# Mutational analysis of a minibinder against the chromosome segregation protein SMC

The target was the chromosome segregation protein SMC from unclassified Spirulinaceae, possibly a single domain of it.

Target sequence: MLHLAQVQKRSATGGIKLELLATQTDASHWAIDKRGVLVADLEALTAVPLLGEGTLILVEIDESGQFSRAEAATDWVLSLVQRASAETQSPRDLLREEEEQIEQWRQELTLQSQDITRRNLEIETRREQIEALEDSLKLEKEKLEVLEMSLQQEKAELAQHPQDGNE

Starting binder: SLIRNMLRIIRRILREARGDPEIQREARRLRDILIREGGRMSRDRLLTIAIEILMLLQEVRERQ

A model of the two together, with the target as the first chain:
């Protein structure tokens, strides 16, 4: 029987825990069947290139309950989605669906535009505040430079004319 | 395109199961998840949701 399963995590003892998601009941039907399965034998699973947590695989379980083979489920699921999406489409249904999709995109774009506008206003406000602080810092730097020059001049004058009073 | 095809299937489910509030609620739940988070989901998470959608479609067809 063919099953769709998802890798949960590796056991500390080397097995892989799978959650079964669906079991094929005939050529075109699948039944939901969620249960945990511990797989001790990894030989059948070596054909799947990435067995990380969350990976979807198709597994074949024989009548004795043993895994006989495994493969990645990605392309199979994609083909099922494409077929199901296409099976009921008339030109009128396709047009209606495209109109609904366009309206949903318009609504999402409007929300994103409003958010971007708000964030741009916040950025502009912060930019103006930074510029004002930069201008203020330049003025204070200039004041400190003038004061420093005045102190150096006064220090030089004291070295030439030692002060005899304290004032 | 995967998310677009998934949403197409959900819209079919909503259209065909108008008289079944349990299926309507589940289909809207899956739709809202895809709209809100679909662009940020891992591919494996998207495929898991795709399976849930396909099984819901099968349930709709069997009840009719």
């Amino acid at each position: 029987m063919l099953h769709l399963a998802q890798v949960q995590k590796r056991s500390a003892t080397g097995g892989i825990k799978l959650e079964l998601l669906a079991t094929q009941t005939d050529a075109s039907h699948w039944a939901i069947d969620k249960r945990g399965v511990l797989v001790a034998d990894l030989e059948a699973l070596t054909a799947v290139p990435l067995l990380g947590e969350g990976t979807l695989i198709l597994v074949e379980i024989d009548e004795s309950g043993q895994f006989s083979r495994a493969e990645a489920a990605t392309d199979w699921v994609l083909s099922l989605v494409q077929r199901a999406s296409a099976e009921t489409q008339s030109p009128r249904d396709l047009l209606r669906e495209e109109e609904e999709q366009i309206e949903q995109w318009r609504q999402e774009l409007t929300l994103q535009s409003q958010d971007i506008t708000r964030r741009n206003l916040e950025i502009e406000t912060r930019r103006e505040q930074i510029e004002a602080l930069e201008d203020s810092l330049k003025l204070e730097k200039e004041k400190l430079e003038v004061l420093e020059m005045s102190l150096q001049q006064e220090k030089a004058e004291l070295a030439q004319h030692p002060q005899d009073g304290n004032e | 395109s995967l998310i677009r095809n998934m949403l197409r299937i959900i819209r079919r489910i909503l259209r065909e199961a108008r008289g079944d509030p349990e299926i309507q609620r589940e289909a809207r739940r899956l739709r809202d998840i895809l709209i809100r988070e679909g662009g940020r989901m891992s591919r494996d998470r998207l495929l898991t949701i795709a399976i849930e959608i396909l099984m819901l479609l099968q349930e709709v067809r069997e009840r009719q």

All structures and changes in binding reported here were predicted by computation, and none was measured.

## Helix 1 of the binder

Were the starting binder, the initial template, to take on I to K at position 9 and L to P at position 57, the predicted result would be a large loss of binding. I9 had packed against target V81, A84 and S85, while L57 grazed A84. The variant could not be placed reliably. Either a buried charge or a proline within helix 3 could have been responsible.

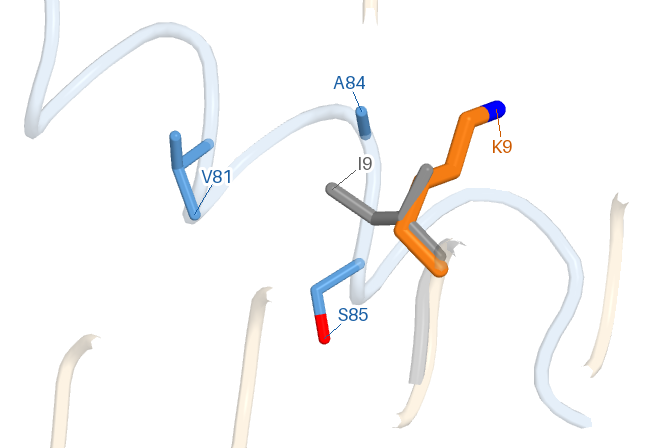
I to K at position 9, overlaid on the earlier pose, with the old side chain gray, the new one orange and target V81, A84 and S85 blue. Dashes in these pictures mark polar contacts in a single prediction; the text follows the consensus of the predictions, so the two can differ.

I to R at position 9, applied alone, yielded a far looser predicted binder. Again no credible complex emerged, suggesting that the largely nonpolar patch around target V81 and A84 could not accommodate a long, charged side chain.

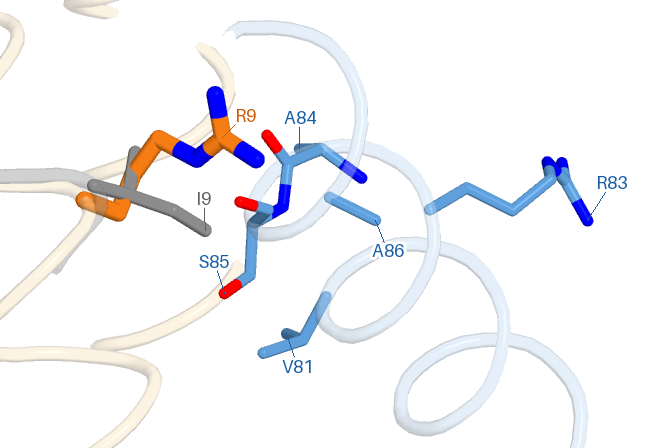
I to R at position 9, overlaid on the earlier pose near target V81, A84 and S85.

R to D at position 4 with R to Q at position 15 was expected to leave the complex essentially unchanged. The arginines' salt bridges to target E98 and E97 disappeared, as did that between binder R61 and target E87. These bridges apparently contributed little, although relieving the repulsion between R15 and target R96 may have offset their loss.

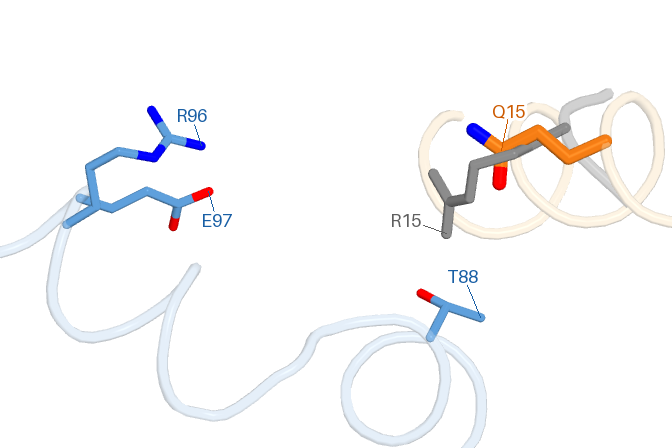
R to Q at position 15, with target T88, R96 and E97.

Swapped into the template, I to F at position 9 and R to Y at position 12 severely impaired predicted binding. R12 had only brushed target A84, E87 and T88, whereas I9 was well packed. No dependable pose was found, possibly because the ring was too bulky for the site of I9.

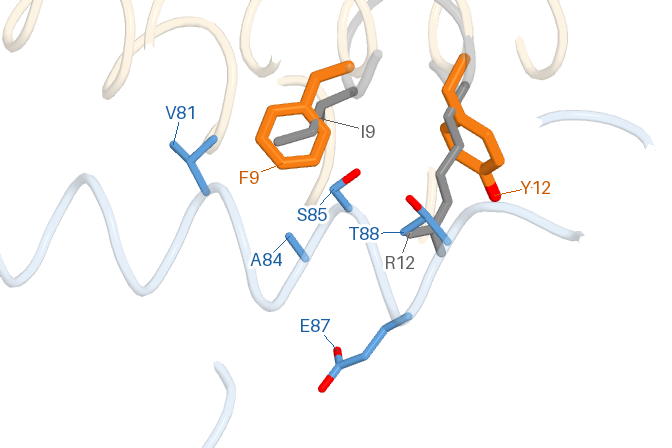
I to F at position 9 and R to Y at position 12, with target V81, A84, S85, E87 and T88.

## Helix 3 and the flanks of the interface

Were the binder to take on D to N at position 44 and M to I at position 55, predicted binding would improve. N44 kept the contact with target G54 and added a hydrogen bond to its backbone, to which an amide can donate. I55, like the methionine, packed against target W30 and I32. Binder E52 also gained a salt bridge to target K34, and binder L54 reached target V81. The mutations, whose contributions could not be separated, both entered the template.

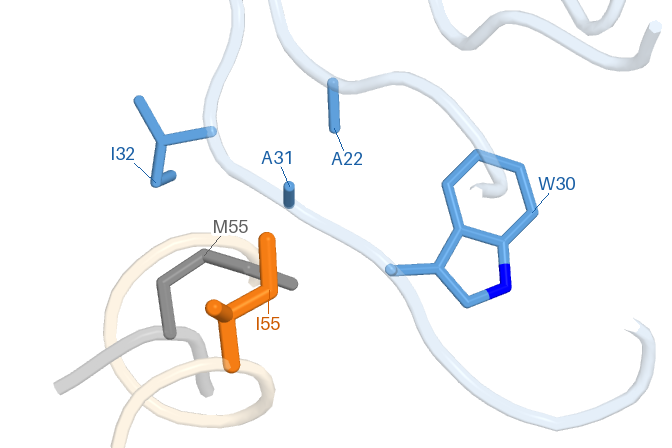
M to I at position 55, with target A22, W30, A31 and I32.

R to L at position 43, T to Q at position 48 and A to L at position 50 together yielded a much looser binder in the model. The original residues had made only glancing contacts: R43 with target T74 and L78, T48 with Q6, L21 and L56, and A50 with V77 and V81. The variant had no reliable pose, perhaps because leucine crowded position 50.

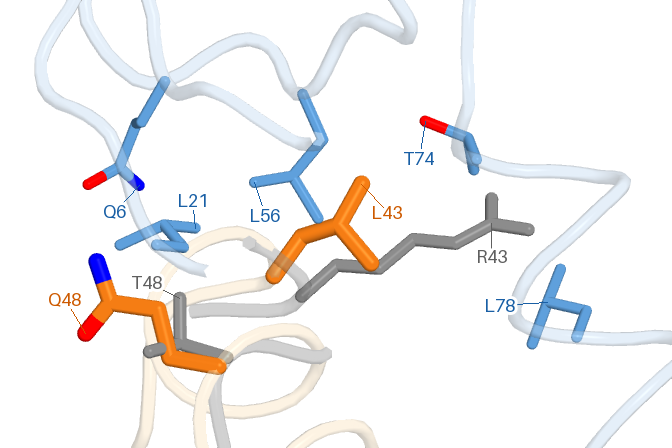
T to Q at position 48 and R to L at position 43, overlaid on the earlier pose with target Q6, L21, L56, T74 and L78.

L to R at position 2, R to I at position 4 and E to L at position 62 were expected to weaken the complex. R2 retained target L78 but lost V81, I4 made no salt bridge to E98, and L62 replaced a hydrogen bond to H29 with packing. Binder L47 also lost target V77, so poorer nonpolar packing was a plausible cause.

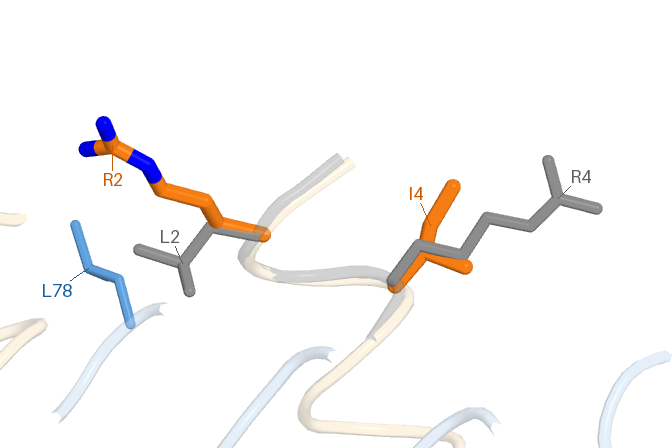
L to R at position 2 and R to I at position 4, with target L78 and the old binder overlaid on the new pose.

Swapped in alone, R to Y at position 12 boosted predicted binding, and it was carried forward. Both side chains packed on target T88, but binder R8 now gained a hydrogen bond to S85 and packing against S85 and D93. The ring may have helped to seat helix 1. This result also implicated F9 in the earlier loss that included Y12.

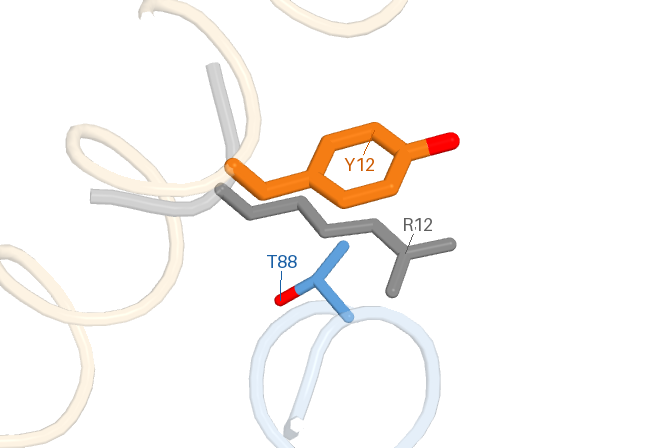
R to Y at position 12, with target T88.

Were the binder to take on R to Q at position 43, T to I at position 48 and R to P at position 61, predicted binding would hardly change. Q43 remained marginal, I48 exchanged a hydrogen bond to target Q6 for packing, and P61 lost the salt bridge to E87. Neither polar contact seemed essential, and the proline was perhaps tolerated because it lay near the helix end.

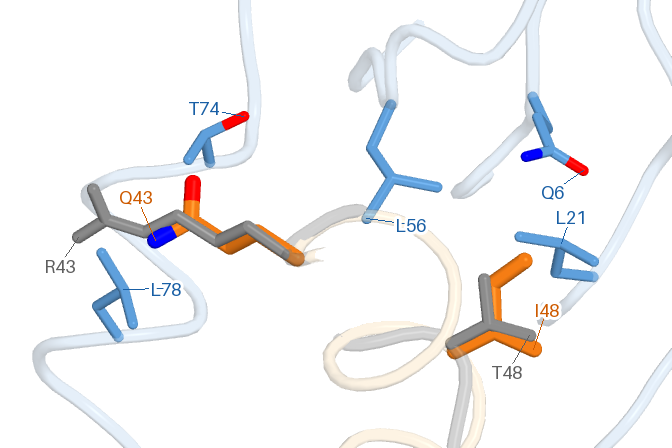
T to I at position 48 and R to Q at position 43, with target Q6, L21, L56, T74 and L78.

## The connecting helix and the central contacts

I to L at position 35 and R to I at position 36 yielded a binder predicted to match the template. These helix 2 positions made no persistent contact with the target before or after mutation.

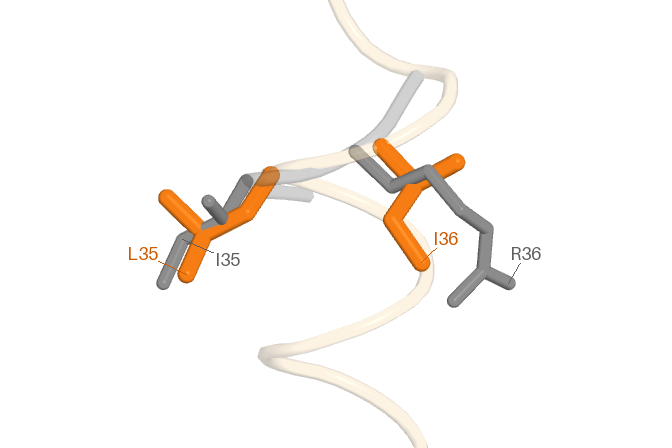
I to L at position 35 and R to I at position 36, with no target residue near enough to draw.

L to Y at position 54 was expected to leave the complex about as strong. The tyrosine kept target L80 and traded V81 for A84, while hydrogen bonds from binder T48 and Q58 to target Q6 and H29 lapsed. The site evidently had room for a ring but did not reward it.

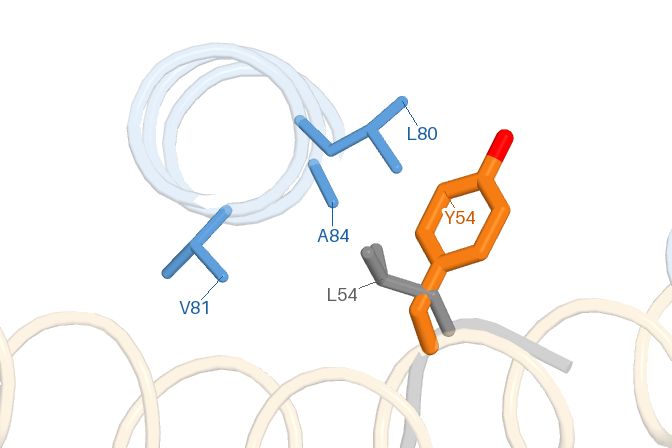
L to Y at position 54, with target L80, V81 and A84.

Swapped into the template, L to Q at position 2, I to D at position 9 and E to L at position 62 greatly impaired modelled binding. The binder adopted a different pose, in which Q2 and D9 no longer engaged the target and L62 lay against target S28 and H29. Removing the nonpolar side chains that had covered target V81 probably unseated helix 1.

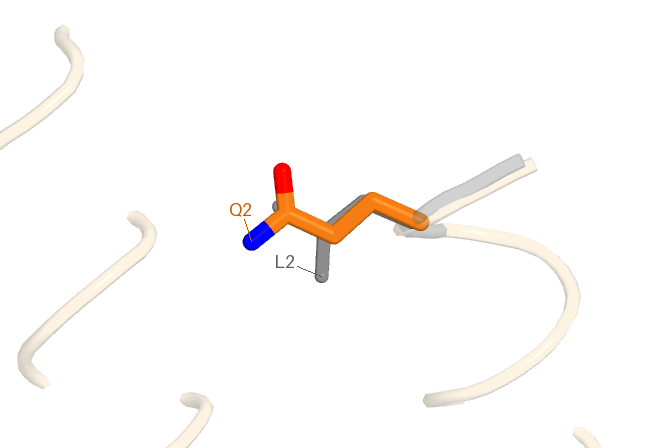
L to Q at position 2, with the old binder overlaid on the new pose and no target residue near enough to draw.

Were the binder to take on L to F at position 7 and I to L at position 35, no appreciable change in binding would be expected. Neither position held a steady target contact in either design. The hydrogen bond from binder T48 to target Q6 again proved dispensable.

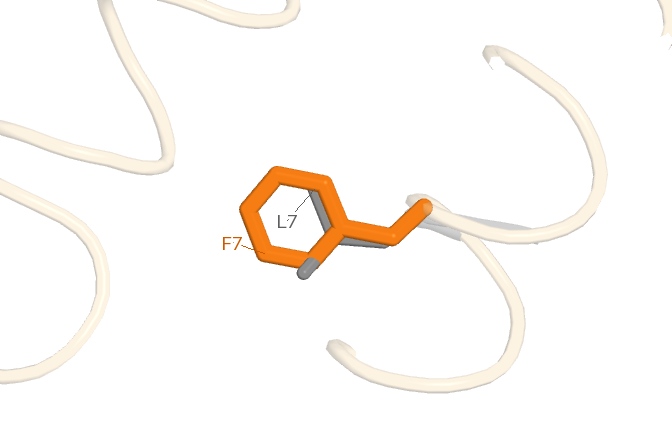
L to F at position 7, with no target residue near enough to draw.

R to M at position 4, L to V at position 47 and A to K at position 50 yielded a far looser predicted binder. R4 had rested on target E97, and L47 had packed against target L56, T74, V77 and L78. No trustworthy pose remained. Valine may have underfilled that hydrophobic site, or lysine may have been too large and polar beside target V77 and V81.

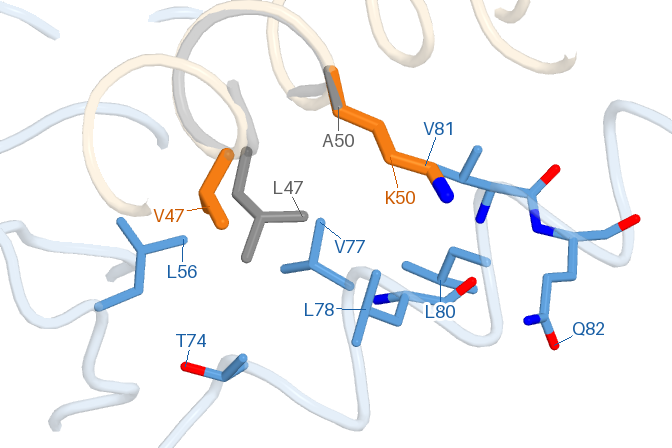
L to V at position 47 and A to K at position 50, overlaid on the earlier pose with target residues including L56, V77, L78 and V81.

## The polar rim

R to H at position 8 with Q to S at position 58 was expected to weaken the complex. H8 kept the hydrogen bond to target S85 but lost the packing on Q89 and D93 and the salt bridge to E97. S58 merely grazed target W30, whereas glutamine had hydrogen-bonded to H29 and the W30 backbone. Both replacements were probably too short.

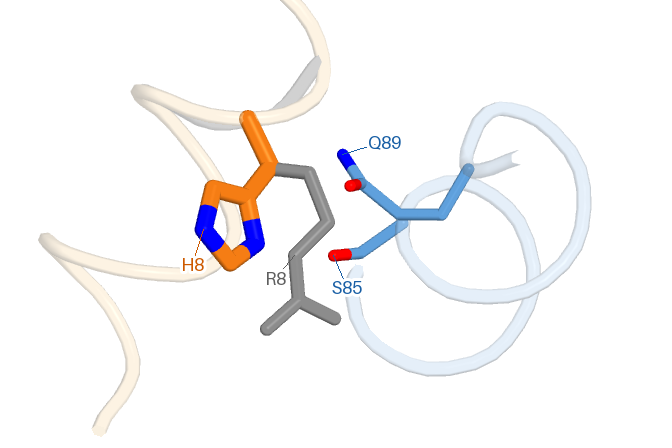
R to H at position 8, with target S85 and Q89 and the old binder overlaid on the new pose.

Swapped in together, R to Y at position 4, R to W at position 11 and Y to Q at position 12 impaired predicted binding. Y4 contacted target P91 instead of E97, and W11 gave up a salt bridge to D93 for packing on L94. Q12 still touched T88, but binder R8 lost the packing that had accompanied Y12, which may have contributed.

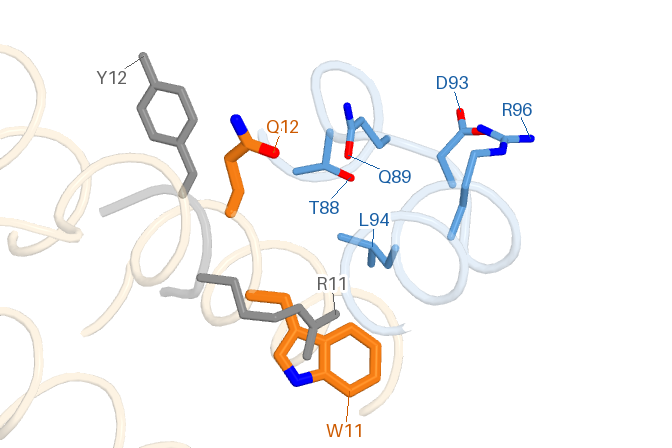
R to W at position 11 and Y to Q at position 12, with target T88, Q89, D93, L94 and R96.

## Helix 3 against the target's strands and helix

Were the binder to take on T to F at position 48 and I to F at position 55, predicted binding would stay about the same. F48 kept target L21 but lost the hydrogen bond to Q6, and F55 added A22 to its contacts with W30 and I32. Binder L47 and I51 both lost target L56, perhaps cancelling any gain.

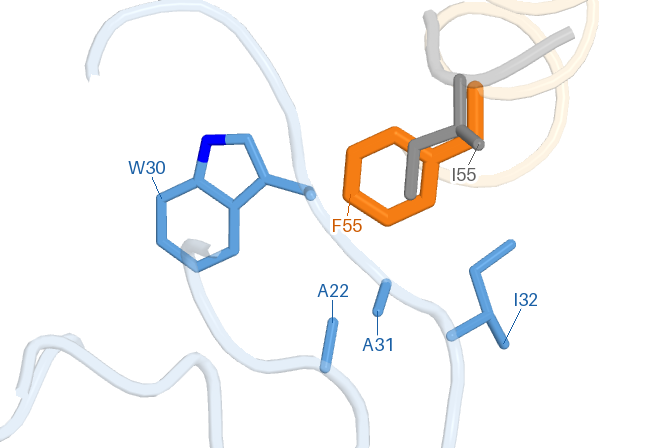
I to F at position 55, with target A22, W30, A31 and I32.

R to V at position 45, A to G at position 50 and L to A at position 56 yielded a tighter predicted binder, which became the template. Binder positions 45 and 56 had no stable target contacts, and G50 only skimmed target V81. Binder I51 and E52 gained packing on target L21 and I32, although L2 lost target L78 and L47 lost T74. A smaller residue at position 50 may have let helix 3 settle differently, but the contacts did not establish the cause.

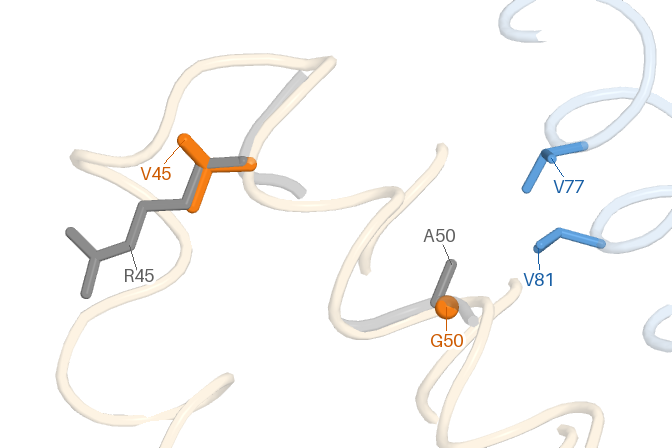
A to G at position 50 and R to V at position 45, with target V77 and V81.

I to F at position 55, now on its own, was expected to weaken the complex. The ring contacted target A22 in place of A31, while binder T48 and I51 lost target L21 and E52 lost I32, despite some gains elsewhere. Phenylalanine, tolerated alongside F48 in the previous template, apparently disturbed the newer packing.

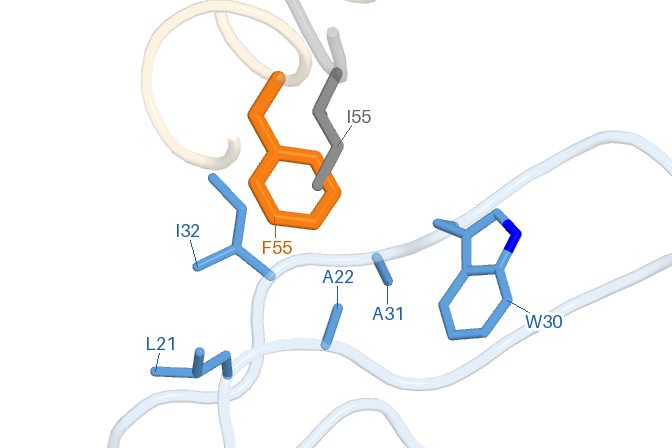
I to F at position 55, with target L21, A22, W30, A31 and I32.

## Requirements of the target surface

The best design carried Y12, N44, V45, G50, I55 and A56. It was predicted to bind far better than the starting binder, with a confidently modelled interface.

Final binder: SLIRNMLRIIRYILREARGDPEIQREARRLRDILIREGGRMSRNVLLTIGIEILIALQEVRERQ

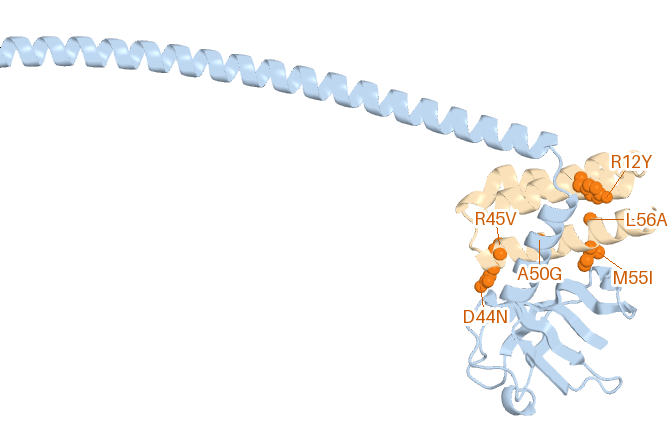
The final complex, with the target pale blue, the binder pale orange and side chains differing from the start as orange spheres.

The predictions favored an aliphatic core, with binder I9 against target V81, A84 and S85, and L2 beside V81. Along helix 3, binder L47, I51, L54 and I55 covered the target surface running from L78, V77 and L80 to L4, L21, W30 and I32. At the rim, the favored designs had tyrosine at position 12 against target T88, an amide at position 44 for the backbone of target G54, and long polar side chains at positions 8 and 58, reaching target S85 and E97, and H29 and W30, respectively.

The predictions argued most clearly against charge at position 9, and probably against a ring there. Phenylalanine at position 55 offered no advantage. Enlarging position 50, shortening position 47 and making position 2 polar were disfavored, although only in combination with other mutations. The tested helix 2 positions and the salt bridges of binder R4, R15 and R61 appeared to matter little.